# Fitting an antibody to a helix-hairpin-helix domain

The target is a helix-hairpin-helix DNA-binding motif class 1 domain-containing protein from Streptococcaceae, and the site poses an awkward chemical problem. Its glycine-rich loops offer mostly bare backbone, while the helices beside them mix acidic and basic side chains. An antibody Fv has to cover this surface while satisfying the polar groups it buries. All structures and binding outcomes here come from computation, not from the bench.

Target: MRLTSTTGKLNINKASLSELQEISGIGAKRAQDIIDTRDSRGGFKKLEDLKEVSGIGEKTLERLKEAIRLD

Starting antibody: VH: EVQLVESGGGLVQPGGSLRLSCVASGFTFSSFDMNWVRQAPGKGLEWLSYISHNSISIYYADSVKGRFTISRDNAKNSMYLQMNSLRAEDTAVYYCVRIPASFDDGPDPDNLASWGQGTLVTVSS VL: DIVMTQSPLSLPVTPGEPASISCRSSQSLDFLGYILLDWYLQKPGQSPQLLIYLASNRASGVPDRFSGSGSGTDFTLKISRVEAEDVGVYYCMQDSQPITFGQGTRLEIK

Folding the sequences together gives this model.
């Protein structure tokens, strides 16, 4: 189990499809969308880049930030 | 003032091809995810394909995967469905459907989901 | 895929009486605090029109006799007093996994 399992924040640039789905409110489609966007960019440079993912806006990004980190 | 106008439907033989277009107006097309949905005569609604606002995410229903290709051209406010290897069961009205890219703007009427009028595709010998 | 199951599939209603339509999903429809469940009405000969979005919000121009509720996997559309213009087929739709629709509920005046 990685350090970012149920008690820590997931590294958004390294998380797997199954790890992303462990985030409350993230299903298979959104998890795949995150990965596809990450891959198309060569990684996220800042958390605001996640707004490129469909369904993620300012308020949903703030919720998502509770479960993810960027290094 | 939101408008979605499908075109390109018609009569086609089994095994044939057809290209549907959806032209959008009255909103910022590049801010919205787009879908194709069809309805066979007397039947319910069937989702077919999705393309995200930036074309990064694309999905297909199993019933059309490998035969249909969704695309969009944000500069022309247009979405397309290339339909190959058509079968009799593909006979339906095809709808263009706009979905917001973000839910944070939900109460704004100009950001809600909307549907075109549909275009009829008939696959028959 | 998330399976959406509606009941009843046929709903004859006396004008002025209430109506209730159930929709059940095979998985939770939560997305970061939003419930991705919409209700549509398709009147005869028309495209589907949005009634309720995010489980409980009425779309612009929808009369307040329409209300949506539910959480988890169980959702309900209620019409407090059915009118003649409410005739058509009602669909629930989810967008937390590739879009899927319920089978439809045909509402008719009896």

Numbering is sequential along each chain. A script chooses the substitutions, making each variant from the best design so far, which I call the working design.

## 1. Heavy-chain Tyr59Glu and Phe103Trp

Under heavy-chain Tyr59Glu and Phe103Trp, binding is predicted to be worse. Tyr59, in CDR-H2, lies against target Lys29 and Asp33, hydrogen-bonding to the backbone of the first and the side chain of the second. Glutamate trades all this for a salt bridge to Lys29. In CDR-H3, Trp103 rests on target Gly55 as phenylalanine does. Losing the tyrosine is the likelier cause, though the pair is not separated, and neither substitution is kept.

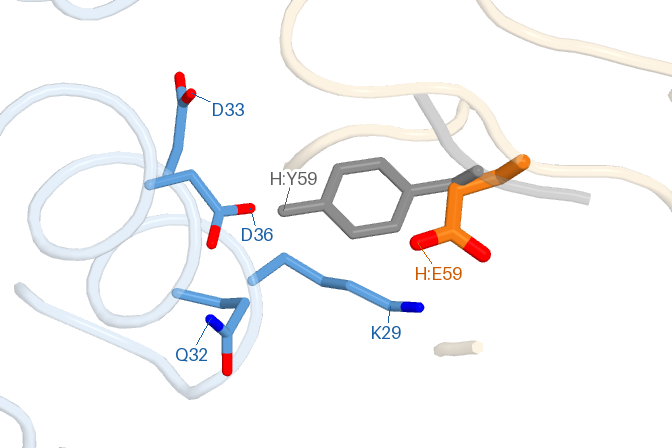
Heavy-chain Tyr59Glu near target Lys29 and Asp33, with the old side chain gray, the new one orange and target residues blue. Each close-up shows one of several predicted models, with close polar atoms joined by dashes; only those that persist from model to model count as bonds in the text.

## 2. Heavy-chain Tyr59Asp and light-chain Leu32Val

Relative to the working design, heavy-chain Tyr59Asp with light-chain Leu32Val makes a far poorer predicted binder. No reliable pose emerges, so we can only consider what is removed. Besides the tyrosine ring, the variant loses a CDR-L1 leucine that reaches target Ile26, Thr60 and Leu64 while its backbone pairs with Gly25. Valine may be too short for that patch, and aspartate may be repelled by target Asp33. Both are discarded.

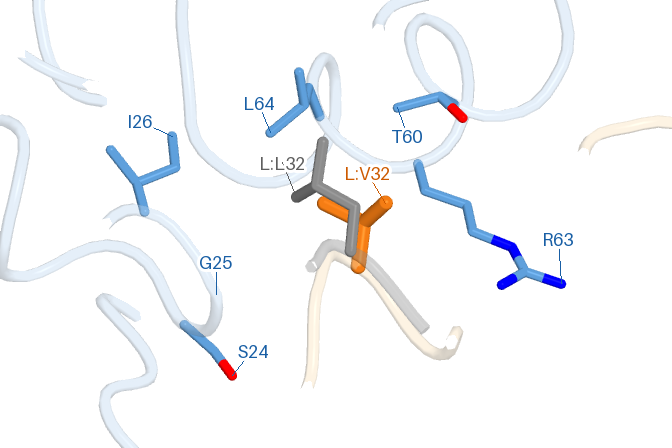
Light-chain Leu32Val beside target Gly25, Ile26, Thr60 and Leu64.

## 3. Heavy-chain Ser102Asn and Phe103Tyr

Heavy-chain Ser102Asn and Phe103Tyr together likely favor complex formation. Ser102 only grazes the target's Gly55–Gly57 loop, whereas Asn102 settles against Gly55. Tyr103 gives up the phenylalanine's contact there and finds no steady partner. Next door, heavy-chain Asp104 gains hydrogen bonds to target Gly57 and Thr60, although heavy-chain His53 and Ala101 lose theirs to the target backbone. The benefit may come from CDR-H3 reseating as a whole. Both substitutions enter the working design.

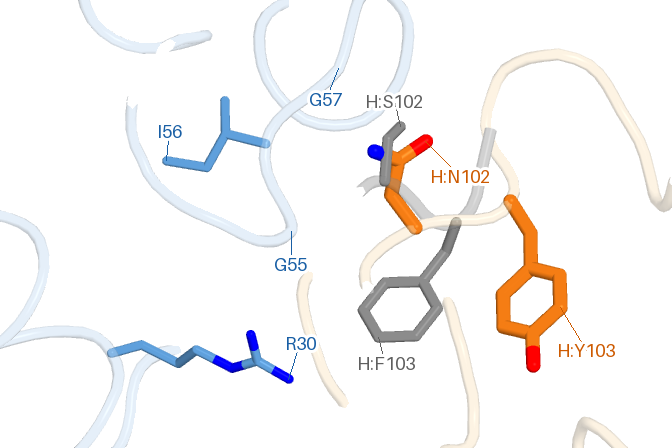
Heavy-chain Ser102Asn and Phe103Tyr with target Arg30, Gly55, Ile56 and Gly57.

## 4. Light-chain Leu36Tyr

When light-chain Leu36Tyr is modeled, the complex is strongly destabilized. Either side chain at this CDR-L1 position only brushes target Arg30, so the effect looks indirect. Light-chain Phe31 moves from target Gly55 toward Gly25 and Ile26, light-chain Leu32 leaves Ile26, and light-chain Tyr34 leaves Thr60. I suspect the larger ring disturbs the way the loop sits. Leucine stays.

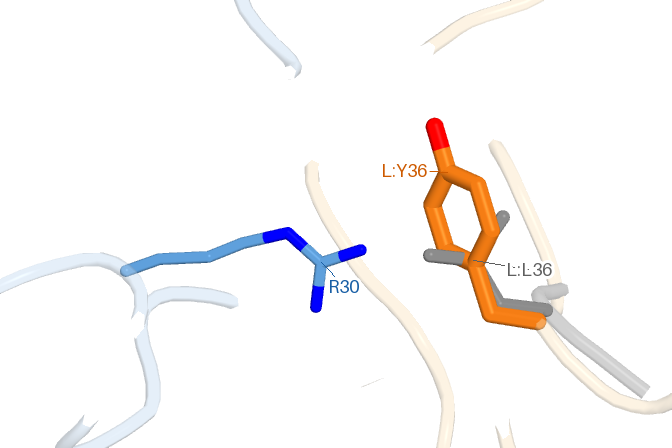
Light-chain Leu36Tyr near target Arg30.

## 5. Heavy-chain His53Tyr

With heavy-chain His53Tyr, the antibody is likely a better binder than the working design. At this stage the CDR-H2 histidine makes only glancing contact with target Glu52 and Ser54. Tyrosine lies against Glu52 and hydrogen-bonds to its backbone, so a longer aromatic with a polar tip seems to suit this helix end. Light-chain Leu32 also engages target Gly25, while heavy-chain Tyr50 and light-chain Gln97 give up some contacts. Tyr53 is carried forward.

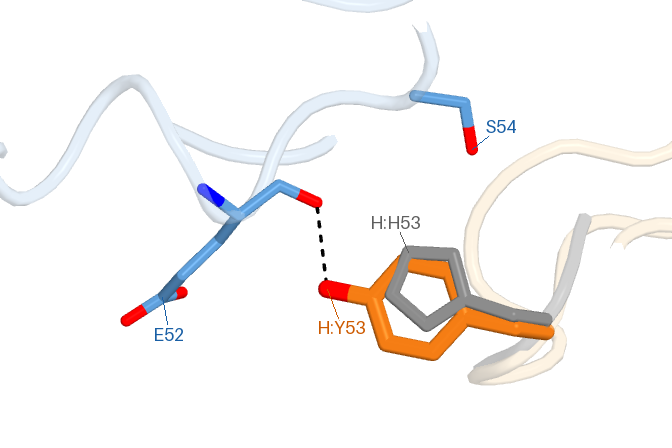
Heavy-chain His53Tyr beside target Glu52 and Ser54.

## 6. Heavy-chain Ile99Arg and light-chain Ser96Tyr

Predicted affinity after heavy-chain Ile99Arg and light-chain Ser96Tyr is improved. Position 99, in CDR-H3, has no steady target contact before or after. In CDR-L3, a serine that scarcely reaches target Lys29 and Arg30 becomes a ring that covers Gly25 and Gly27 and hydrogen-bonds to the Gly27 backbone. Glycines leave the main chain exposed, which lets a flat ring come close.

Heavy-chain Tyr103 now engages target Arg30 and Gly55, while heavy-chain Asp104 loses its bonds to Gly57 and Thr60. Tyr96 offers the more visible explanation, but an indirect contribution from Arg99 is possible. Both are kept.

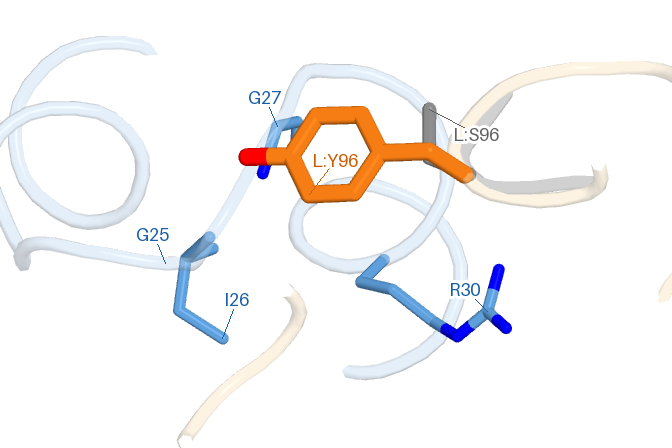
Light-chain Ser96Tyr with target Gly25, Ile26, Gly27 and Arg30.

## 7. Heavy-chain Tyr53His and light-chain Tyr96Ser

Under the reversions heavy-chain Tyr53His and light-chain Tyr96Ser, modeled binding is worse. His53 keeps the hydrogen bond to the target Glu52 backbone but not the packing, and Ser96 no longer covers target Gly25 and Gly27. Heavy-chain Arg99 is still present, so it evidently cannot make up for losing both rings. The tyrosines remain in the working design.

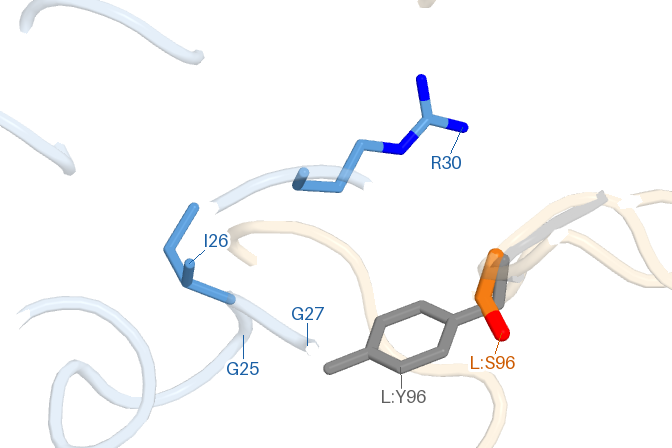
Light-chain Tyr96Ser beside target Gly25, Ile26, Gly27 and Arg30.

## 8. Heavy-chain Ser52Lys and Tyr53Met

Compared with the working design, heavy-chain Ser52Lys and Tyr53Met give a much poorer predicted binder. Ser52 hardly meets target Ser54, whereas lysine forms a salt bridge with target Asp33 and hydrogen bonds to Ser54 and the Glu52 backbone. Met53 still leans on target Glu52 but loses the tyrosine's hydrogen bond.

Meanwhile, heavy-chain Ser57 switches from target Asp33 to Asp36, and heavy-chain Tyr59 lets go of Lys29. The lysine may be winning its contacts at its neighbors' expense, although methionine could share the blame. Neither is kept.

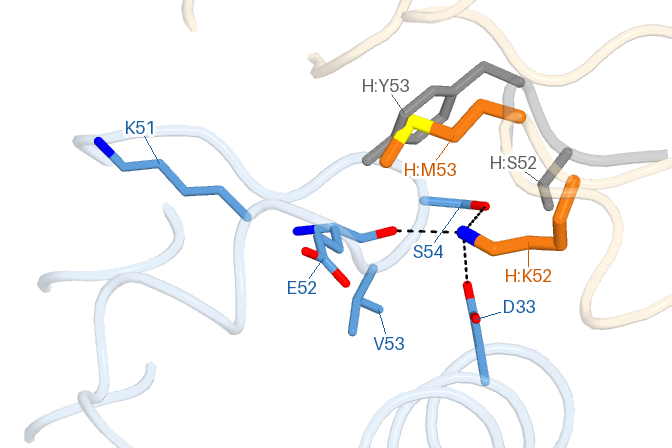
Heavy-chain Ser52Lys and Tyr53Met with target Asp33, Glu52 and Ser54.

## 9. Light-chain Tyr96Gln

Light-chain Tyr96Gln likely disfavors complex formation, and by a wide margin. Glutamine only skims target Gly25, Lys29 and Arg30, replacing neither the ring's packing nor its bond to Gly27. Heavy-chain Tyr50 and Tyr59 also lose contacts with target Lys29. Because this substitution comes alone, it is the clearest evidence that Tyr96 matters, probably through its flat face as well as its hydroxyl. Tyrosine stays.

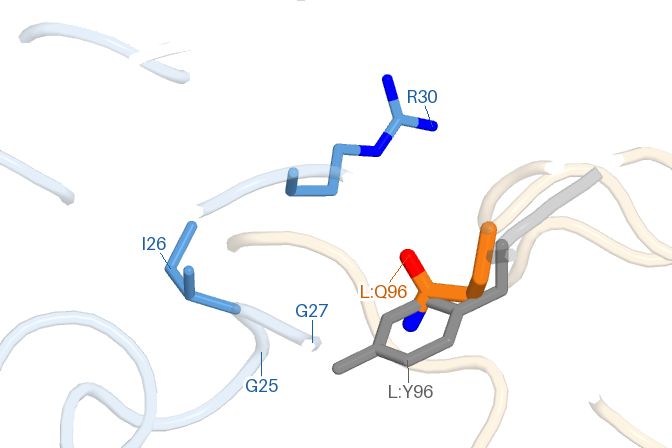
Light-chain Tyr96Gln near target Gly25, Ile26, Gly27 and Arg30.

## 10. Light-chain Tyr34Gln

When light-chain Tyr34Gln is modeled, the complex is about as stable as before. Glutamine sits against target Thr60 just as tyrosine does, suggesting that this CDR-L1 contact needs no ring. Heavy-chain Tyr103 releases target Arg30 and Gly55, while heavy-chain Asn102 picks up Gly55 and Ile56. The working design is unchanged.

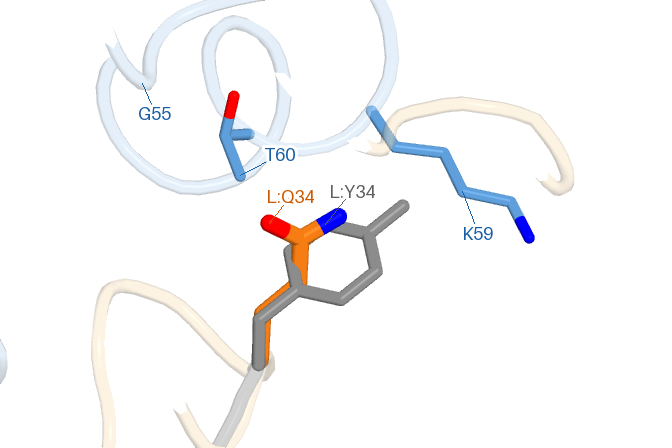
Light-chain Tyr34Gln with target Gly55, Lys59 and Thr60.

## 11. Light-chain Tyr34Asp

With light-chain Tyr34Asp, the antibody is likely on par with the working design. Aspartate preserves the contact with target Thr60 and adds a salt bridge to Lys59, while heavy-chain Tyr103 again loses its partners. A surface ion pair often does little more than repay the cost of shedding water, which may be the case here. Tyr34 is retained.

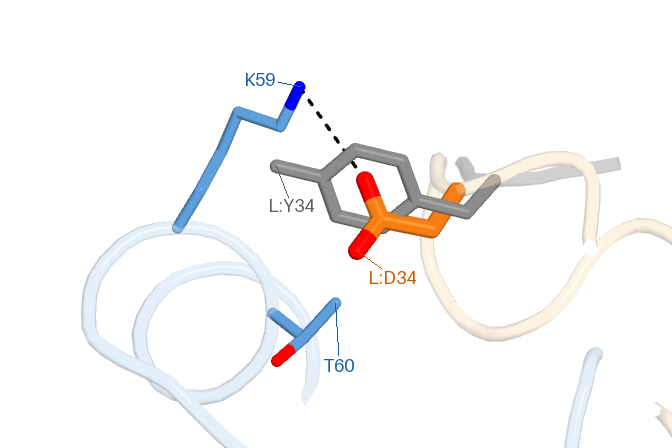
Light-chain Tyr34Asp beside target Lys59 and Thr60.

## 12. Heavy-chain Asn102Leu and light-chain Phe31Ile

Expected affinity after heavy-chain Asn102Leu and light-chain Phe31Ile is sharply reduced. The variant has no trustworthy pose from which to read new contacts. In the working design, Asn102 only brushes target Gly57, while Phe31 spans target Arg30, Gly55 and Thr60. A branched isoleucine may be unable to cover that span, but leucine beside exposed polar backbone could also be costly. Both are dropped.

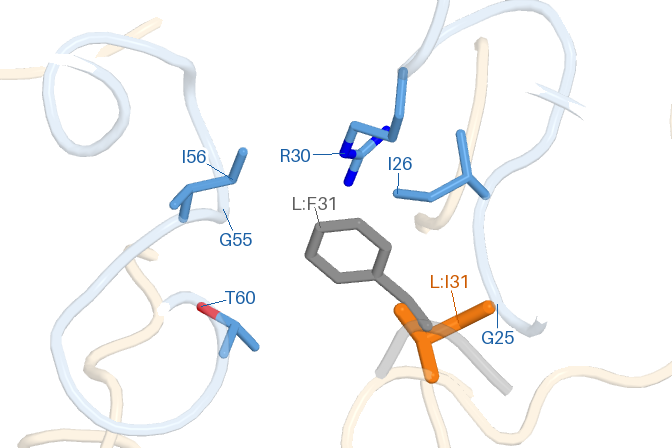
Light-chain Phe31Ile, with the variant laid onto the earlier design's pose, among target Ile26, Arg30, Gly55 and Thr60.

## 13. Light-chain Asp30Glu

Under light-chain Asp30Glu, predicted binding is essentially unaffected. Both acids sit at the fringe of the interface, barely within reach of target Gly25, and neighboring contacts shuffle a little. Adding a methylene while keeping the charge seems to matter little at this edge of CDR-L1. Asp30 stays.

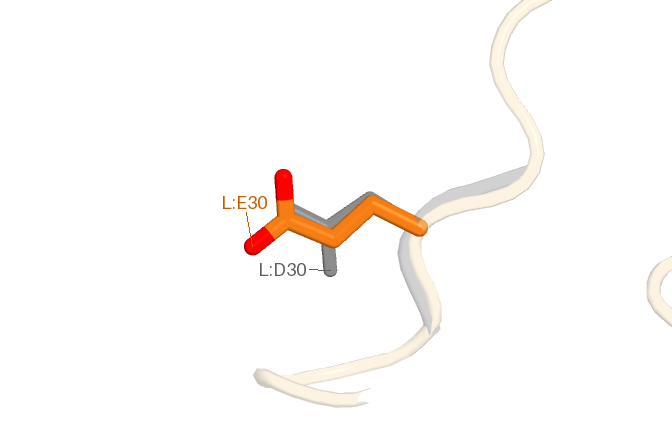
Light-chain Asp30Glu, with no target residue close enough to be drawn.

## 14. Heavy-chain Ile56Asn and Ala101Thr

Relative to the working design, heavy-chain Ile56Asn and Ala101Thr make a far weaker binder in the prediction. Ile56, in CDR-H2, rests on the target helix at Asp36 and Ser40, which asparagine only grazes. Thr101 keeps alanine's main-chain hydrogen bond with target Gly55. The lost packing is the visible change, suggesting that even a polar helix face can reward a hydrophobic partner, though strain from threonine cannot be excluded. Neither is adopted.

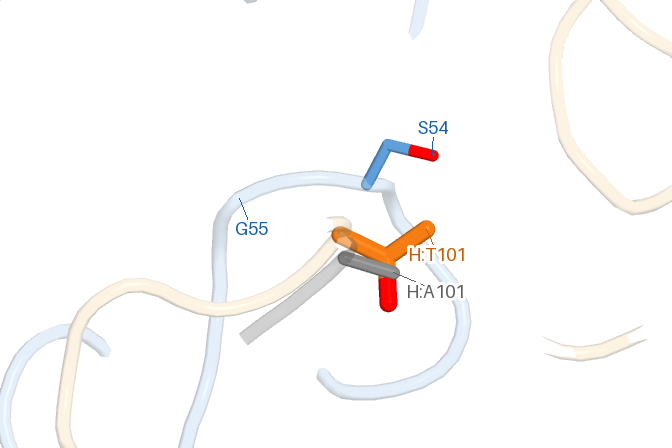
Heavy-chain Ala101Thr beside target Ser54 and Gly55.

## 15. Heavy-chain Ser57Gln

Heavy-chain Ser57Gln likely disfavors complex formation strongly. Serine hydrogen-bonds to the side chain of target Asp33. Glutamine instead lies along that residue and bonds to its backbone and to Thr37. But heavy-chain Tyr50 loses its packing on target Lys29, and heavy-chain Tyr59 its bond to that residue's backbone. The longer side chain may push CDR-H2 out of register. Serine is kept.

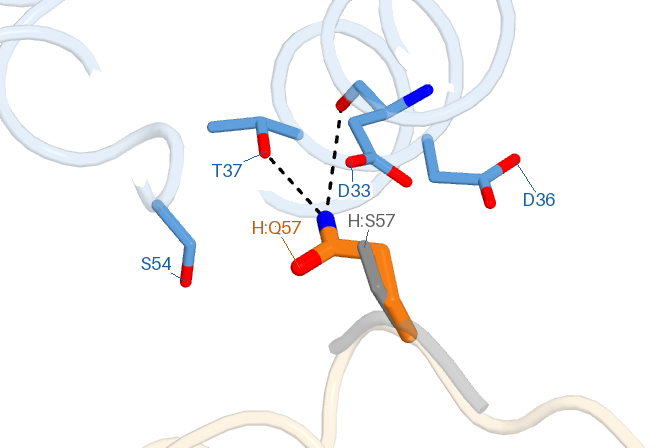
Heavy-chain Ser57Gln with target Asp33, Asp36, Thr37 and Ser54.

## The resulting design

The best design is variant 6, carrying heavy-chain His53Tyr, Ile99Arg, Ser102Asn and Phe103Tyr with light-chain Ser96Tyr. It is predicted to bind far better than the starting antibody, and its interface is modeled with confidence.

Final antibody: VH: EVQLVESGGGLVQPGGSLRLSCVASGFTFSSFDMNWVRQAPGKGLEWLSYISYNSISIYYADSVKGRFTISRDNAKNSMYLQMNSLRAEDTAVYYCVRRPANYDDGPDPDNLASWGQGTLVTVSS VL: DIVMTQSPLSLPVTPGEPASISCRSSQSLDFLGYILLDWYLQKPGQSPQLLIYLASNRASGVPDRFSGSGSGTDFTLKISRVEAEDVGVYYCMQDYQPITFGQGTRLEIK

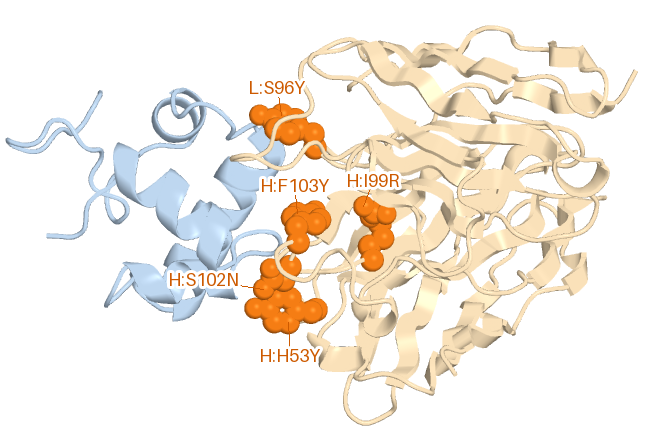
The whole final complex, with the target pale blue, the binder pale orange and side chains that differ from the start as orange spheres.

## What this target wants

The predictions favor aromatic rings that cover the surface and hydrogen-bond to exposed backbone. The best-supported are light-chain Tyr96 over target Gly25 and Gly27, and heavy-chain Tyr53 on target Glu52. Heavy-chain Tyr59 plays a similar part at target Lys29 and Asp33, with a small serine beside it at position 57.

The models also favor keeping hydrophobic bulk at light-chain Phe31 and Leu32 and heavy-chain Ile56, though these are changed only in pairs. At the target's other glycine loop, heavy-chain Ala101 and Asp104 supply bonds to the backbone, and the Asn102–Tyr103 pair is preferred to the original. Light-chain position 34 tolerates glutamine or aspartate, and position 30 either acid.

The predictions argue against enlarging light-chain Leu36, crowding CDR-H2 with long side chains, or giving up a well-seated ring for charge. None of the variants that introduces a salt bridge improves predicted binding, and a new contact seems useful only when the surrounding fit survives it.